Client: The target is cytokinin riboside 5'-monophosphate phosphoribohydrolase from Bacillota: MKICVYGASSNEIDQAYFDAAYALGKDMAEKKIDLVFGGGDTGIMGAVYRGEKDNKGVTIGVAPRFFDKPGILAKECTQFIFTNTMRERKQKMDDLADAFIMAPGGIGTYEEFFEILTLKQLEQTKKPLVILNTKGYYDSLISLLNSTIENKFMSKDVMDLVIIVNDPFFAIEQIQKQLQEGKDN

The starting nanobody, numbered sequentially along its chain, is: EVQLVESGGGVVQPGGSLRLSCAASGFSISKYAMYWYRQAAGIERELIASIMSSGGTDYVDSVKGRFTISRDNSENTMYLQMNSLRAEDTGLYYCTAYRYYGGGKYIYSSAEYWGQGTLVTVSS

Predicted complex (target, then binder):
């Protein structure tokens, strides 16, 4: 099983975000779940990578060739896939993964989240999609989605397409449960 | 020495309530994520509830709305309030403490210490 984790590259965030991200990567490694990520060495992306790597898990970085510079990419990935464009990077990450976790992040993380959510709404994928709501970081995003529904710009059924958790172990548990139910159909 | 001691189990009728306690010694729970697991006869331990150091909680679907995890840092104790108990809630209940650290400098053990647990029996 491969899980794609999206997250911020900033190191200027509260330690609790790094702690949760590291624990996520560690739990994935212990459960023999491969990490697919954007290949960054810093922030939440880097913390998930180190959680997986330090616990002897498989790490698959995907980045455009023009990011292959000192200090940017996680150098010790099990596998690194280079692409020519950012669009190709996103497509490759999406194709490799069996499920997706949105860890705390900025606009690039939101872009990746909404692409997958849109594909699920269009029934183009059934892959699990998780919000890891560490410290309630995504409460405002959840409020925005609810407001969008209340104003009738989208169906309330859209919220059934997303799993929202506070804890990284529950993120993995919910993904495994959903994927197992899909096999039992 | 780090210890977690579960208590408050017992025999109750369906629909009844129990409050479990997890008393910690050798460390302060204030910086730890805390977890409840349960184990029914013949099956693996199941994670049922968590409370993050920041206060966020998660529950498995089978206990949502019936069980409440909480902590009292001044008593160094975590609790599980169990209401509307069902026969399928019967089992041995364990607590754990886990602290996460990003950046790779510290490794915290998860679920490395499992005490005797506290037995909950729901039967008529």
């Amino acid at each position: 099983m491969k899980i794609c984790v999206y997250g911020a590259s900033s190191n200027e965030i509260d330690q609790a975000y790094f702690d949760a991200a590291y624990a996520l990567g560690k739990d994935m490694a212990e459960k023999k779940i491969d990490l697919v990520f954007g290949g960054g060495d810093t922030g939440i992306m880097g913390a998930v990578y180190r959680g997986e790597k330090d616990n002897k898990g498989v790490t698959i970085g995907v980045a455009p060739r023009f990011f292959d510079k000192p200090g940017i990419l996680a150098k010790e990935c099990t596998q690194f896939i280079f692409t020519n464009t950012m669009r190709e990077r996103k497509q490759k990450m999406d194709d490799l993964a069996d499920a997706f976790i949105m860890a705390p992040g900025g606009i690039g993380t939101y872009e990746e989240f909404f692409e997958i959510l849109t594909l699920k709404q269009l029934e183009q994928t059934k892959k699990p999609l998780v919000i890891l709501n560490t410290k309630g970081y995504y409460d405002s995003l959840i409020s925005l989605l609810n407001s969008t529904i209340e104003n009738k710009f989208m169906s309330k059924d859209v919220m059934d397409l997303v799993i929202i958790v506070n804890d990284p172990f529950f993120a993995i548990e919910q993904i495994q449960k959903q994927l197992q139910e899909g096999k039992d159909n | 020495e780090v210890q977690l001691v579960e208590s408050g189990g017992g025999v109750v009728q369906p629909g009844g309530s129990l409050r479990l306690s997890c008393a910690a010694s050798g460390f302060s729970i204030s910086k730890y994520a805390m977890y409840w697991y349960r184990q029914a006869a013949g099956i693996e331990r199941e994670l049922i509830a968590s409370i993050m150091s920041s206060g966020g909680t998660d529950y498995v679907d089978s206990v949502k709305g019936r069980f409440t995890i909480s902590r009292d840092n001044s008593e160094n104790t975590m609790y599980l309030q169990m209401n509307s108990l069902r026969a399928e809630d019967t089992g041995l209940y364990y607590c754990t403490a886990y602290r996460y650290y990003g950046g790779g400098k510290y490794i915290y053990s998860s679920a490395e210490y499992w005490g005797q647990g506290t037995l909950v029996t729901v039967s008529s």

Consultant: All structures and binding outcomes here are computational estimates, and none has been measured.

Client: Does the nanobody mutant with M52Y and S110P hold on to the target more tightly?

Consultant: Seemingly not; its predicted grip loosens greatly. In CDR2, M52 rests against target D167, while S110 in CDR3 has no steady partner. The mutant cannot be placed reliably. A bulky ring or a proline-constrained loop could be responsible, and the start remains the incumbent.

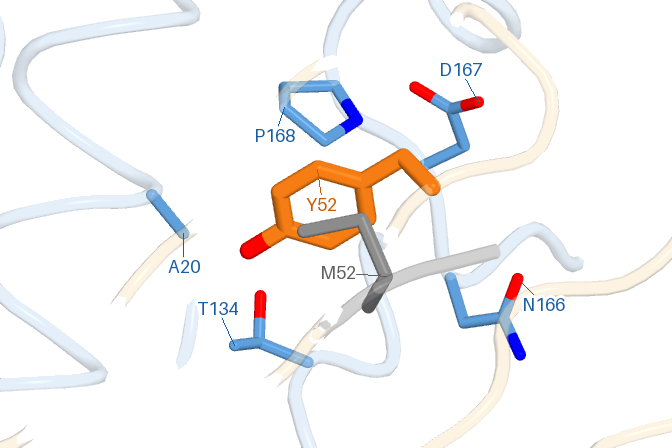
M52Y near target N166, D167 and P168, with the old side chain gray, the new one orange and target residues blue. The close-ups each come from a single predicted structure, whose polar contacts are dashed; a bond that most other predictions lack is treated as absent in the text.

Client: If the binder carried Y59R and Y101R, would its binding get stronger?

Consultant: Yes, it is predicted to strengthen, and this mutant becomes the incumbent. Before and after, position 59 in CDR2 only grazes target F170, and position 101 in CDR3 grazes target Q15 and D19. Binder G102 gains a backbone hydrogen bond to that Q15. Arginine may suit the acidic D19, but this pair cannot separate the two mutations.

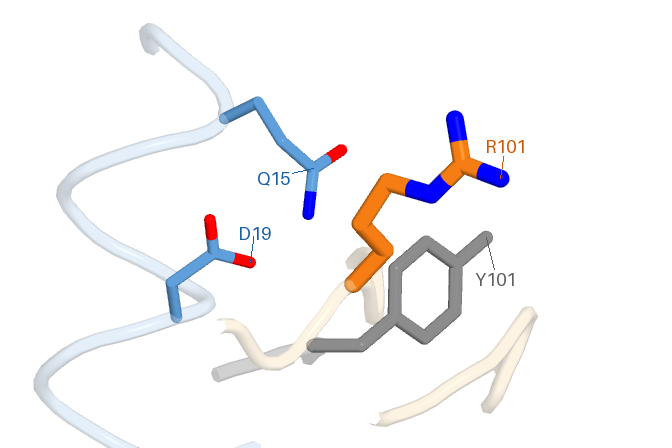
Y101R beside target Q15 and D19.

Client: Do M52K and D58W make this a better or a worse binder?

Consultant: A far worse one in the prediction, with no dependable bound arrangement. In CDR2, M52 touches target N166 and D167, while D58 hydrogen-bonds to their backbone and lies against target V165 and F170. Tryptophan probably cannot reproduce that compact polar fit, though the lysine may also hurt.

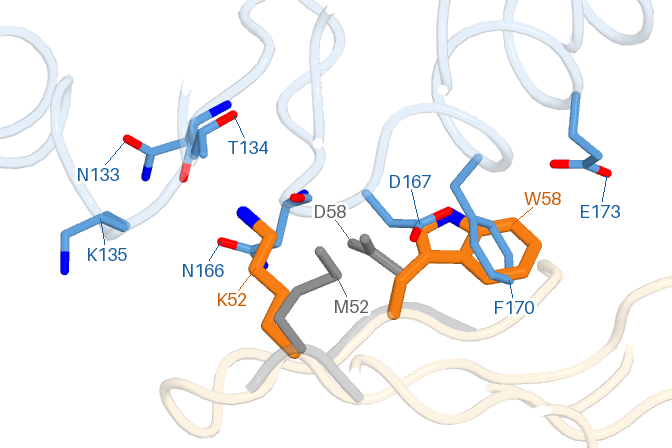
D58W and M52K laid onto the earlier design's pose, near target N166, D167 and F170.

Client: Should I expect G102N to boost binding?

Consultant: No, expect a steep decline. The backbone of G102 in CDR3 hydrogen-bonds to target Q15, and the mutant has no convincing placement. Glycine may permit a turn or a close approach that asparagine hinders.

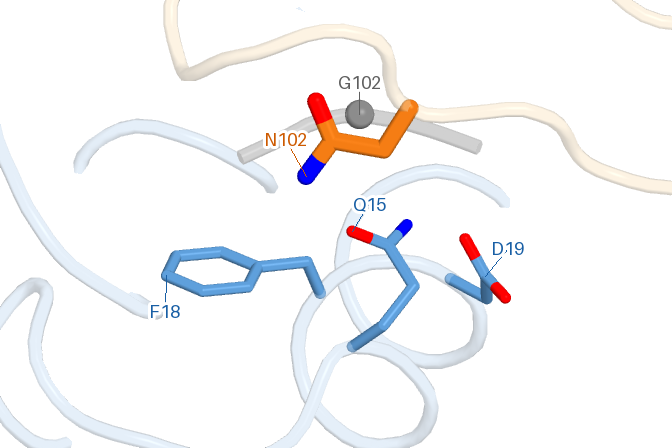
G102N near target Q15, F18 and D19.

Client: Where does the Y98R mutant land relative to the incumbent?

Consultant: Above it in predicted binding, so Y98R is carried forward. In CDR3, Y98 touches target A23 and F169; arginine keeps only F169. Binder Y100 trades target Y22 for A23 and F169, and binder D58 adds a hydrogen bond to target N166, although binder D61 loses its salt bridge to target K177. Removing one ring may let the nearby Y100 settle better.

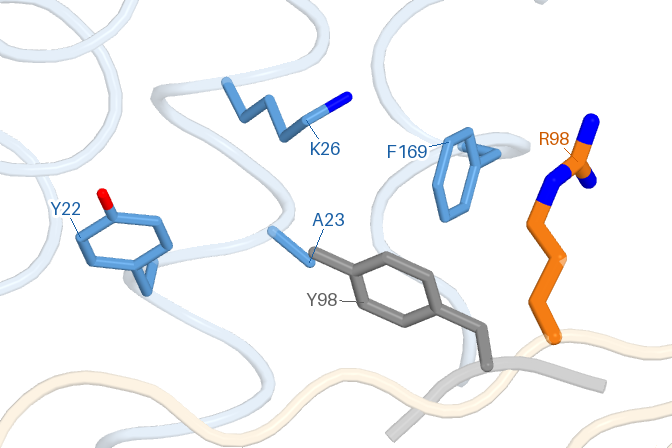
Y98R among target Y22, A23, K26 and F169.

Client: Can you tell me whether R101Y improves or worsens binding?

Consultant: It worsens predicted binding sharply. In the current incumbent, R101 forms a salt bridge with target D19, which tyrosine merely brushes. Binder M52 also loses target N166, and binder Y106 loses target Q15, though the D61 bridge returns. This single reversal supports a role for positive charge at 101.

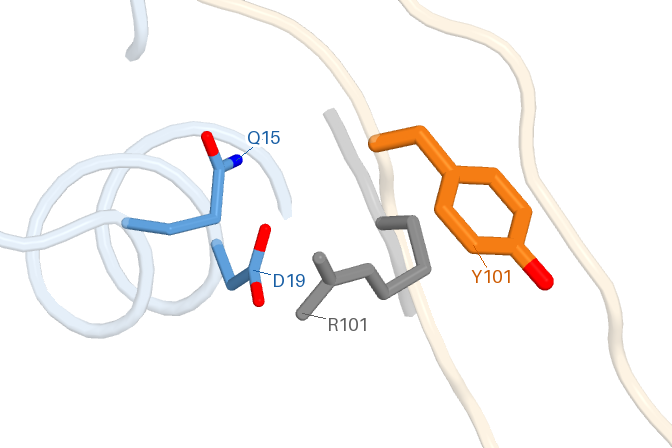
R101Y beside target Q15 and D19.

Client: Does the mutant with R98W and G104Y grip more tightly?

Consultant: Seemingly not; its modelled grip is much looser. Position 98 swaps target F169 for A23, and binder Y100 loses both, suggesting that tryptophan crowds it. At CDR3 position 104, glycine skims target Q15 and F18, whereas tyrosine presses against target N11 and F18. Those added contacts do not rescue the pair.

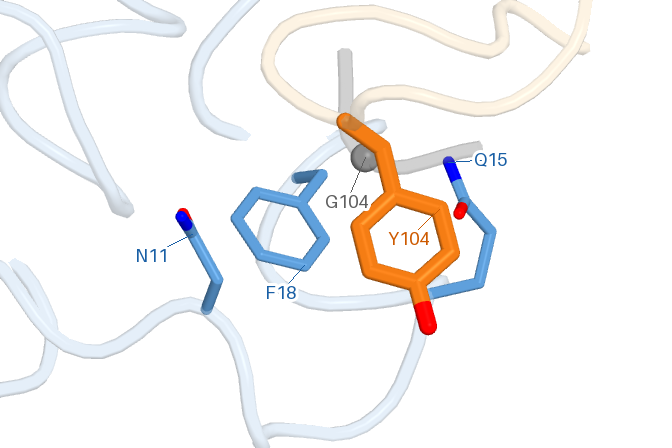
G104Y near target N11, Q15 and F18.

Client: With Y100L and G103D, would binding get stronger?

Consultant: No, it is predicted to weaken greatly. The ring of binder Y100 spans target A23, K26 and F169, while leucine reaches only target Y22 and A23. Further along CDR3, aspartate at 103 loses glycine's backbone hydrogen bond to target Q15. Either reduced coverage or a disturbed turn could matter.

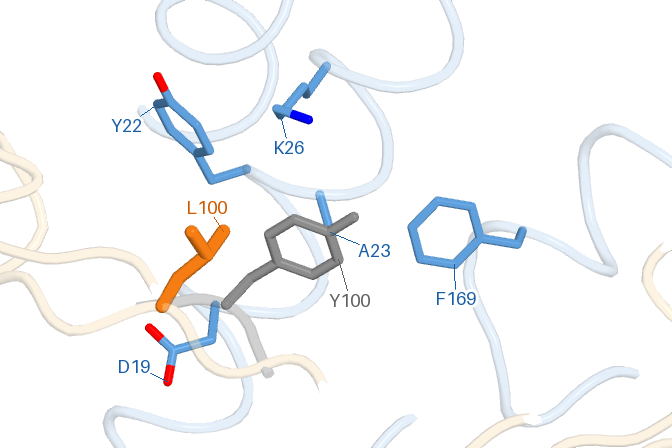
Y100L among target Y22, A23, K26 and F169.

Client: Would you judge the binder better or worse with D58N and K105R?

Consultant: Much worse, as computed. Binder N58 still hydrogen-bonds to target N166 and touches target F170, but loses aspartate's bond to the target D167 backbone and some packing. In CDR3, position 105 gives up a backbone hydrogen bond to target Q15, and its arginine approaches target R50, where like charges may repel. Both mutations look conservative, yet both alter the contacts.

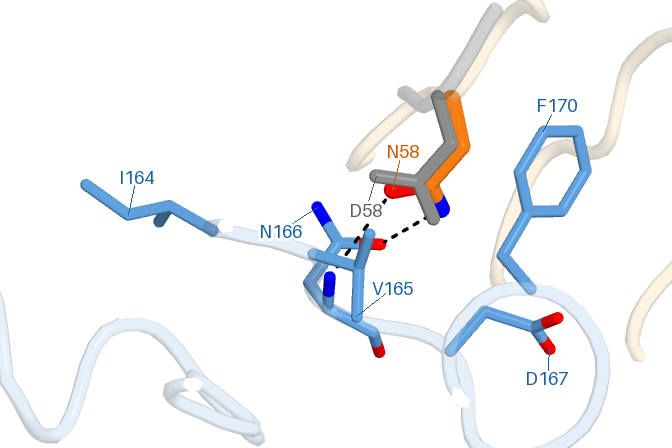
D58N near target V165, N166, D167 and F170.

Client: Is S50D likely to boost binding?

Consultant: No, expect a large drop. Binder S50 in CDR2 sits against target F170, and the mutant finds no trustworthy fit. Burying a carboxylate beside an aromatic ring, near the target's acidic D167, is probably costly.

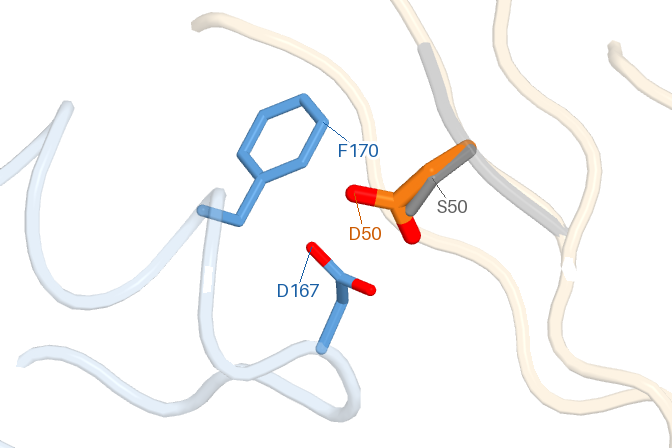
S50D laid onto the earlier design's pose, beside target D167 and F170.

Client: Where does the mutant with M52Y and D58Y rank against the incumbent?

Consultant: Far below it in the predictions. Binder M52 and D58 fit closely against the target's N166 and D167 loop, with D58 supplying hydrogen bonds. Two rings may overfill that space, but the mutant's placement is too uncertain to show new contacts.

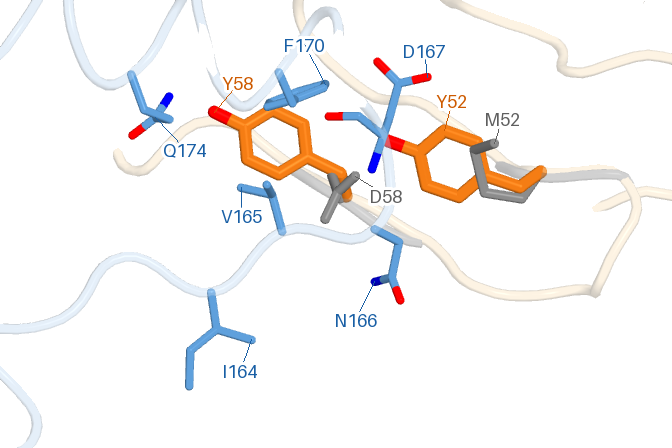
D58Y and M52Y laid onto the earlier design's pose, near target N166, D167 and F170.

Client: Do R59Y and Y108R improve or worsen binding?

Consultant: They improve predicted binding, and both enter the incumbent. Position 59 regains its original tyrosine and still only grazes target F170. In CDR3, Y108 touches target Y22 and K26; arginine keeps Y22 and forms a salt bridge with target D54, while lying against target R50 despite their like charges. Binder Y100 picks up target Y22, and binder S110 picks up target K26. The new bridge is a plausible cause, although Y108R is not tested alone.

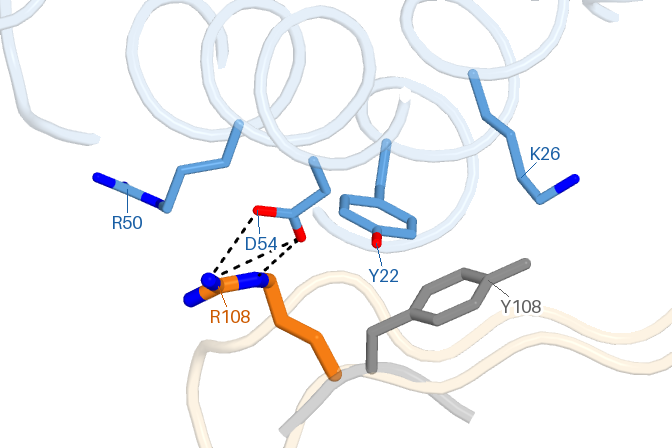
Y108R among target Y22, K26, R50 and D54.

Client: Does the mutant with Y100H and R101W hold on more tightly?

Consultant: Seemingly not; its computed hold slackens considerably. Histidine at 100 keeps target Y22 and A23 but loses K26 and F169. Tryptophan at 101 cannot form the salt bridge to target D19. The backbone bonds from binder G103 and K105 to target Q15 also disappear, suggesting a wider shift in CDR3.

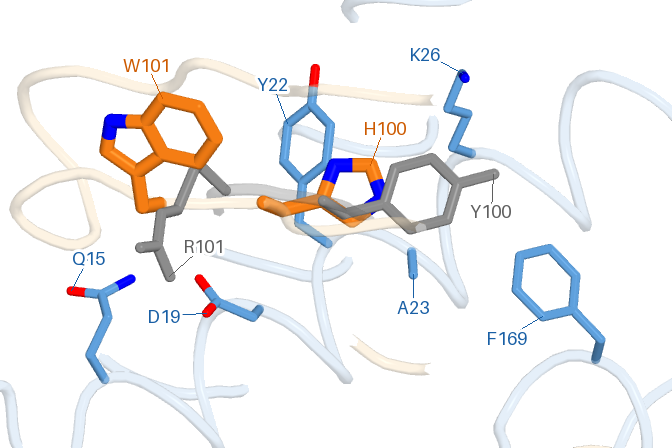
Y100H and R101W near target D19, Y22, A23 and F169.

Client: If the binder carried K105Y, would it bind more strongly?

Consultant: No, it is expected to bind more weakly. The backbone of binder K105 hydrogen-bonds to target Q15, whereas tyrosine makes no lasting contact. Binder G103 and Y106 lose that glutamine too, so lysine may help maintain the loop's shape.

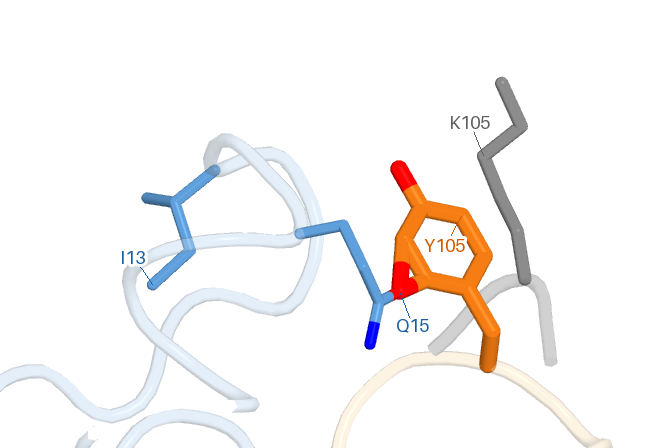
K105Y near target I13 and Q15.

Client: Does G103L turn this into a better or a worse binder?

Consultant: A far worse binder, by prediction. Leucine lies against target Q15, but the backbone hydrogen bonds to it from binder positions 103 and 105 are gone. A greasy contact seems a poor substitute for satisfying glutamine's polar amide.

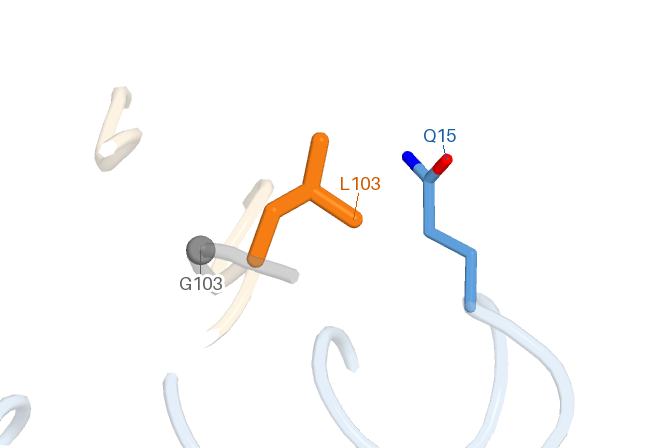
G103L beside target Q15.

Client: Should I expect a boost from T57N and R101N?

Consultant: No, expect a major decline. Position 57 in CDR2 keeps its backbone hydrogen bond to target N166. The short, neutral asparagine at 101 only skims target Q15 and D19, so the missing salt bridge is the likelier cause, though T57N may contribute.

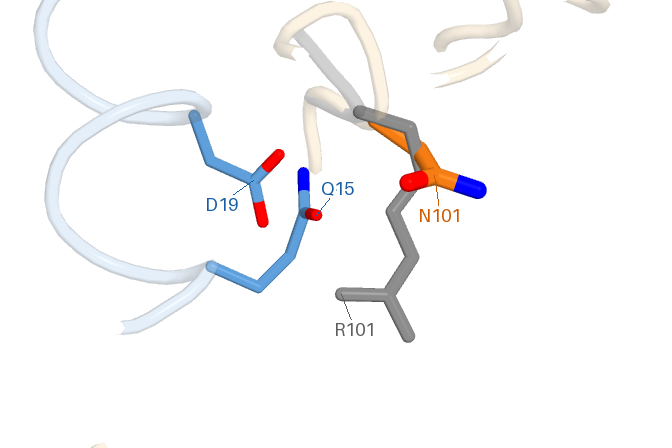
R101N beside target Q15 and D19.

Client: Where do R101V and R108D land relative to the incumbent?

Consultant: Far below it in modelled binding. Valine at 101 scarcely reaches target D19, and aspartate at 108 loses steady contact with target Y22, R50 and D54. Both salt bridges vanish, consistent with these acidic sites preferring long, positive partners.

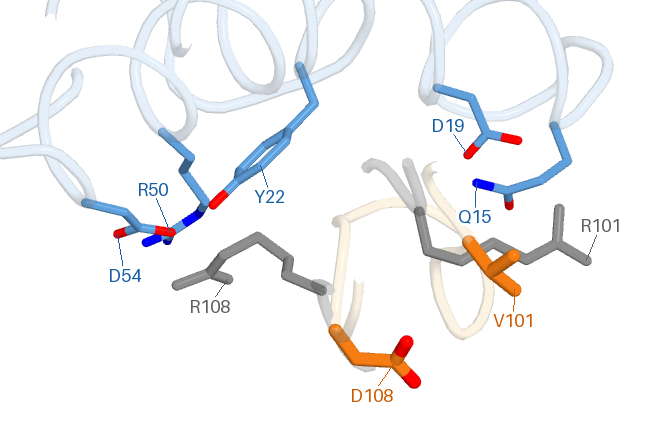
R108D and R101V near target D19, Y22, R50 and D54.

Client: Can you tell me whether R98V and S110K help or harm binding?

Consultant: They harm predicted binding severely. Position 98 still touches target F169, and position 110 keeps target K26 while adding a hydrogen bond to target N55. These local contacts do not explain the drop, although binder G103 and K105 do lose their bonds to target Q15.

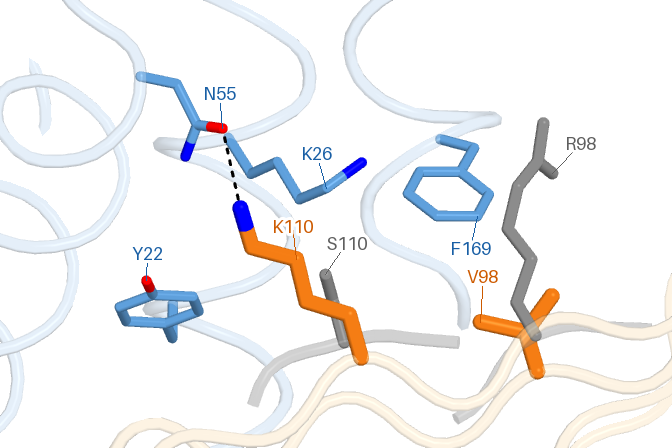
S110K and R98V near target K26, N55 and F169.

Client: Which design comes out best overall?

Consultant: The incumbent carrying Y98R, Y101R and Y108R, with position 59 back at tyrosine. Its interface is confidently modelled, and its predicted binding is far better than the start's: EVQLVESGGGVVQPGGSLRLSCAASGFSISKYAMYWYRQAAGIERELIASIMSSGGTDYVDSVKGRFTISRDNSENTMYLQMNSLRAEDTGLYYCTARRYRGGGKYIRSSAEYWGQGTLVTVSS

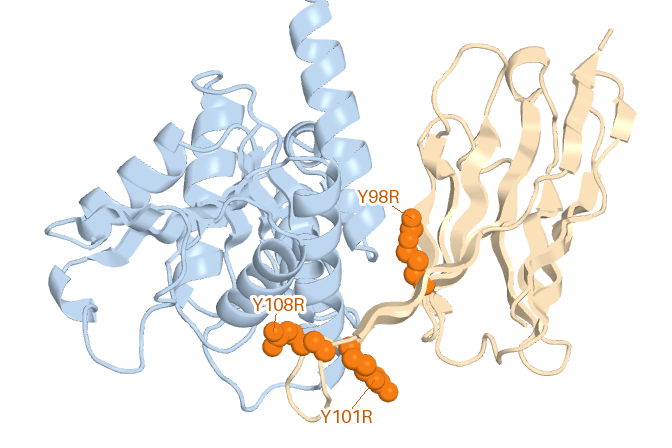
The whole final complex, with the target pale blue, the binder pale orange and side chains that differ from the start as orange spheres.

Client: What does this target want from a binder?

Consultant: The predictions favor a close fit around target N166, D167, F169 and F170. On the binder, that means a hydrogen-bonding aspartate at 58, a small neutral serine at 50 and a flexible methionine at 52, supported by Y35, L47, T57 and V60.

Along the target helix running through Q15 and K26, they favor a CDR3 with a broad tyrosine ring at 100 and arginine rather than an aromatic at 98. Binder arginines at 101 and 108 reach target D19 and D54, while glycines at 102 and 103 and lysine at 105 offer backbone hydrogen bonds to target D19 and Q15.

They disfavor an acid at binder position 50, losing the charge at 101, and replacing those glycines. Bulky rings at 52 or 58 and smaller residues at 100 also look unfavorable, though that evidence comes only from paired mutations.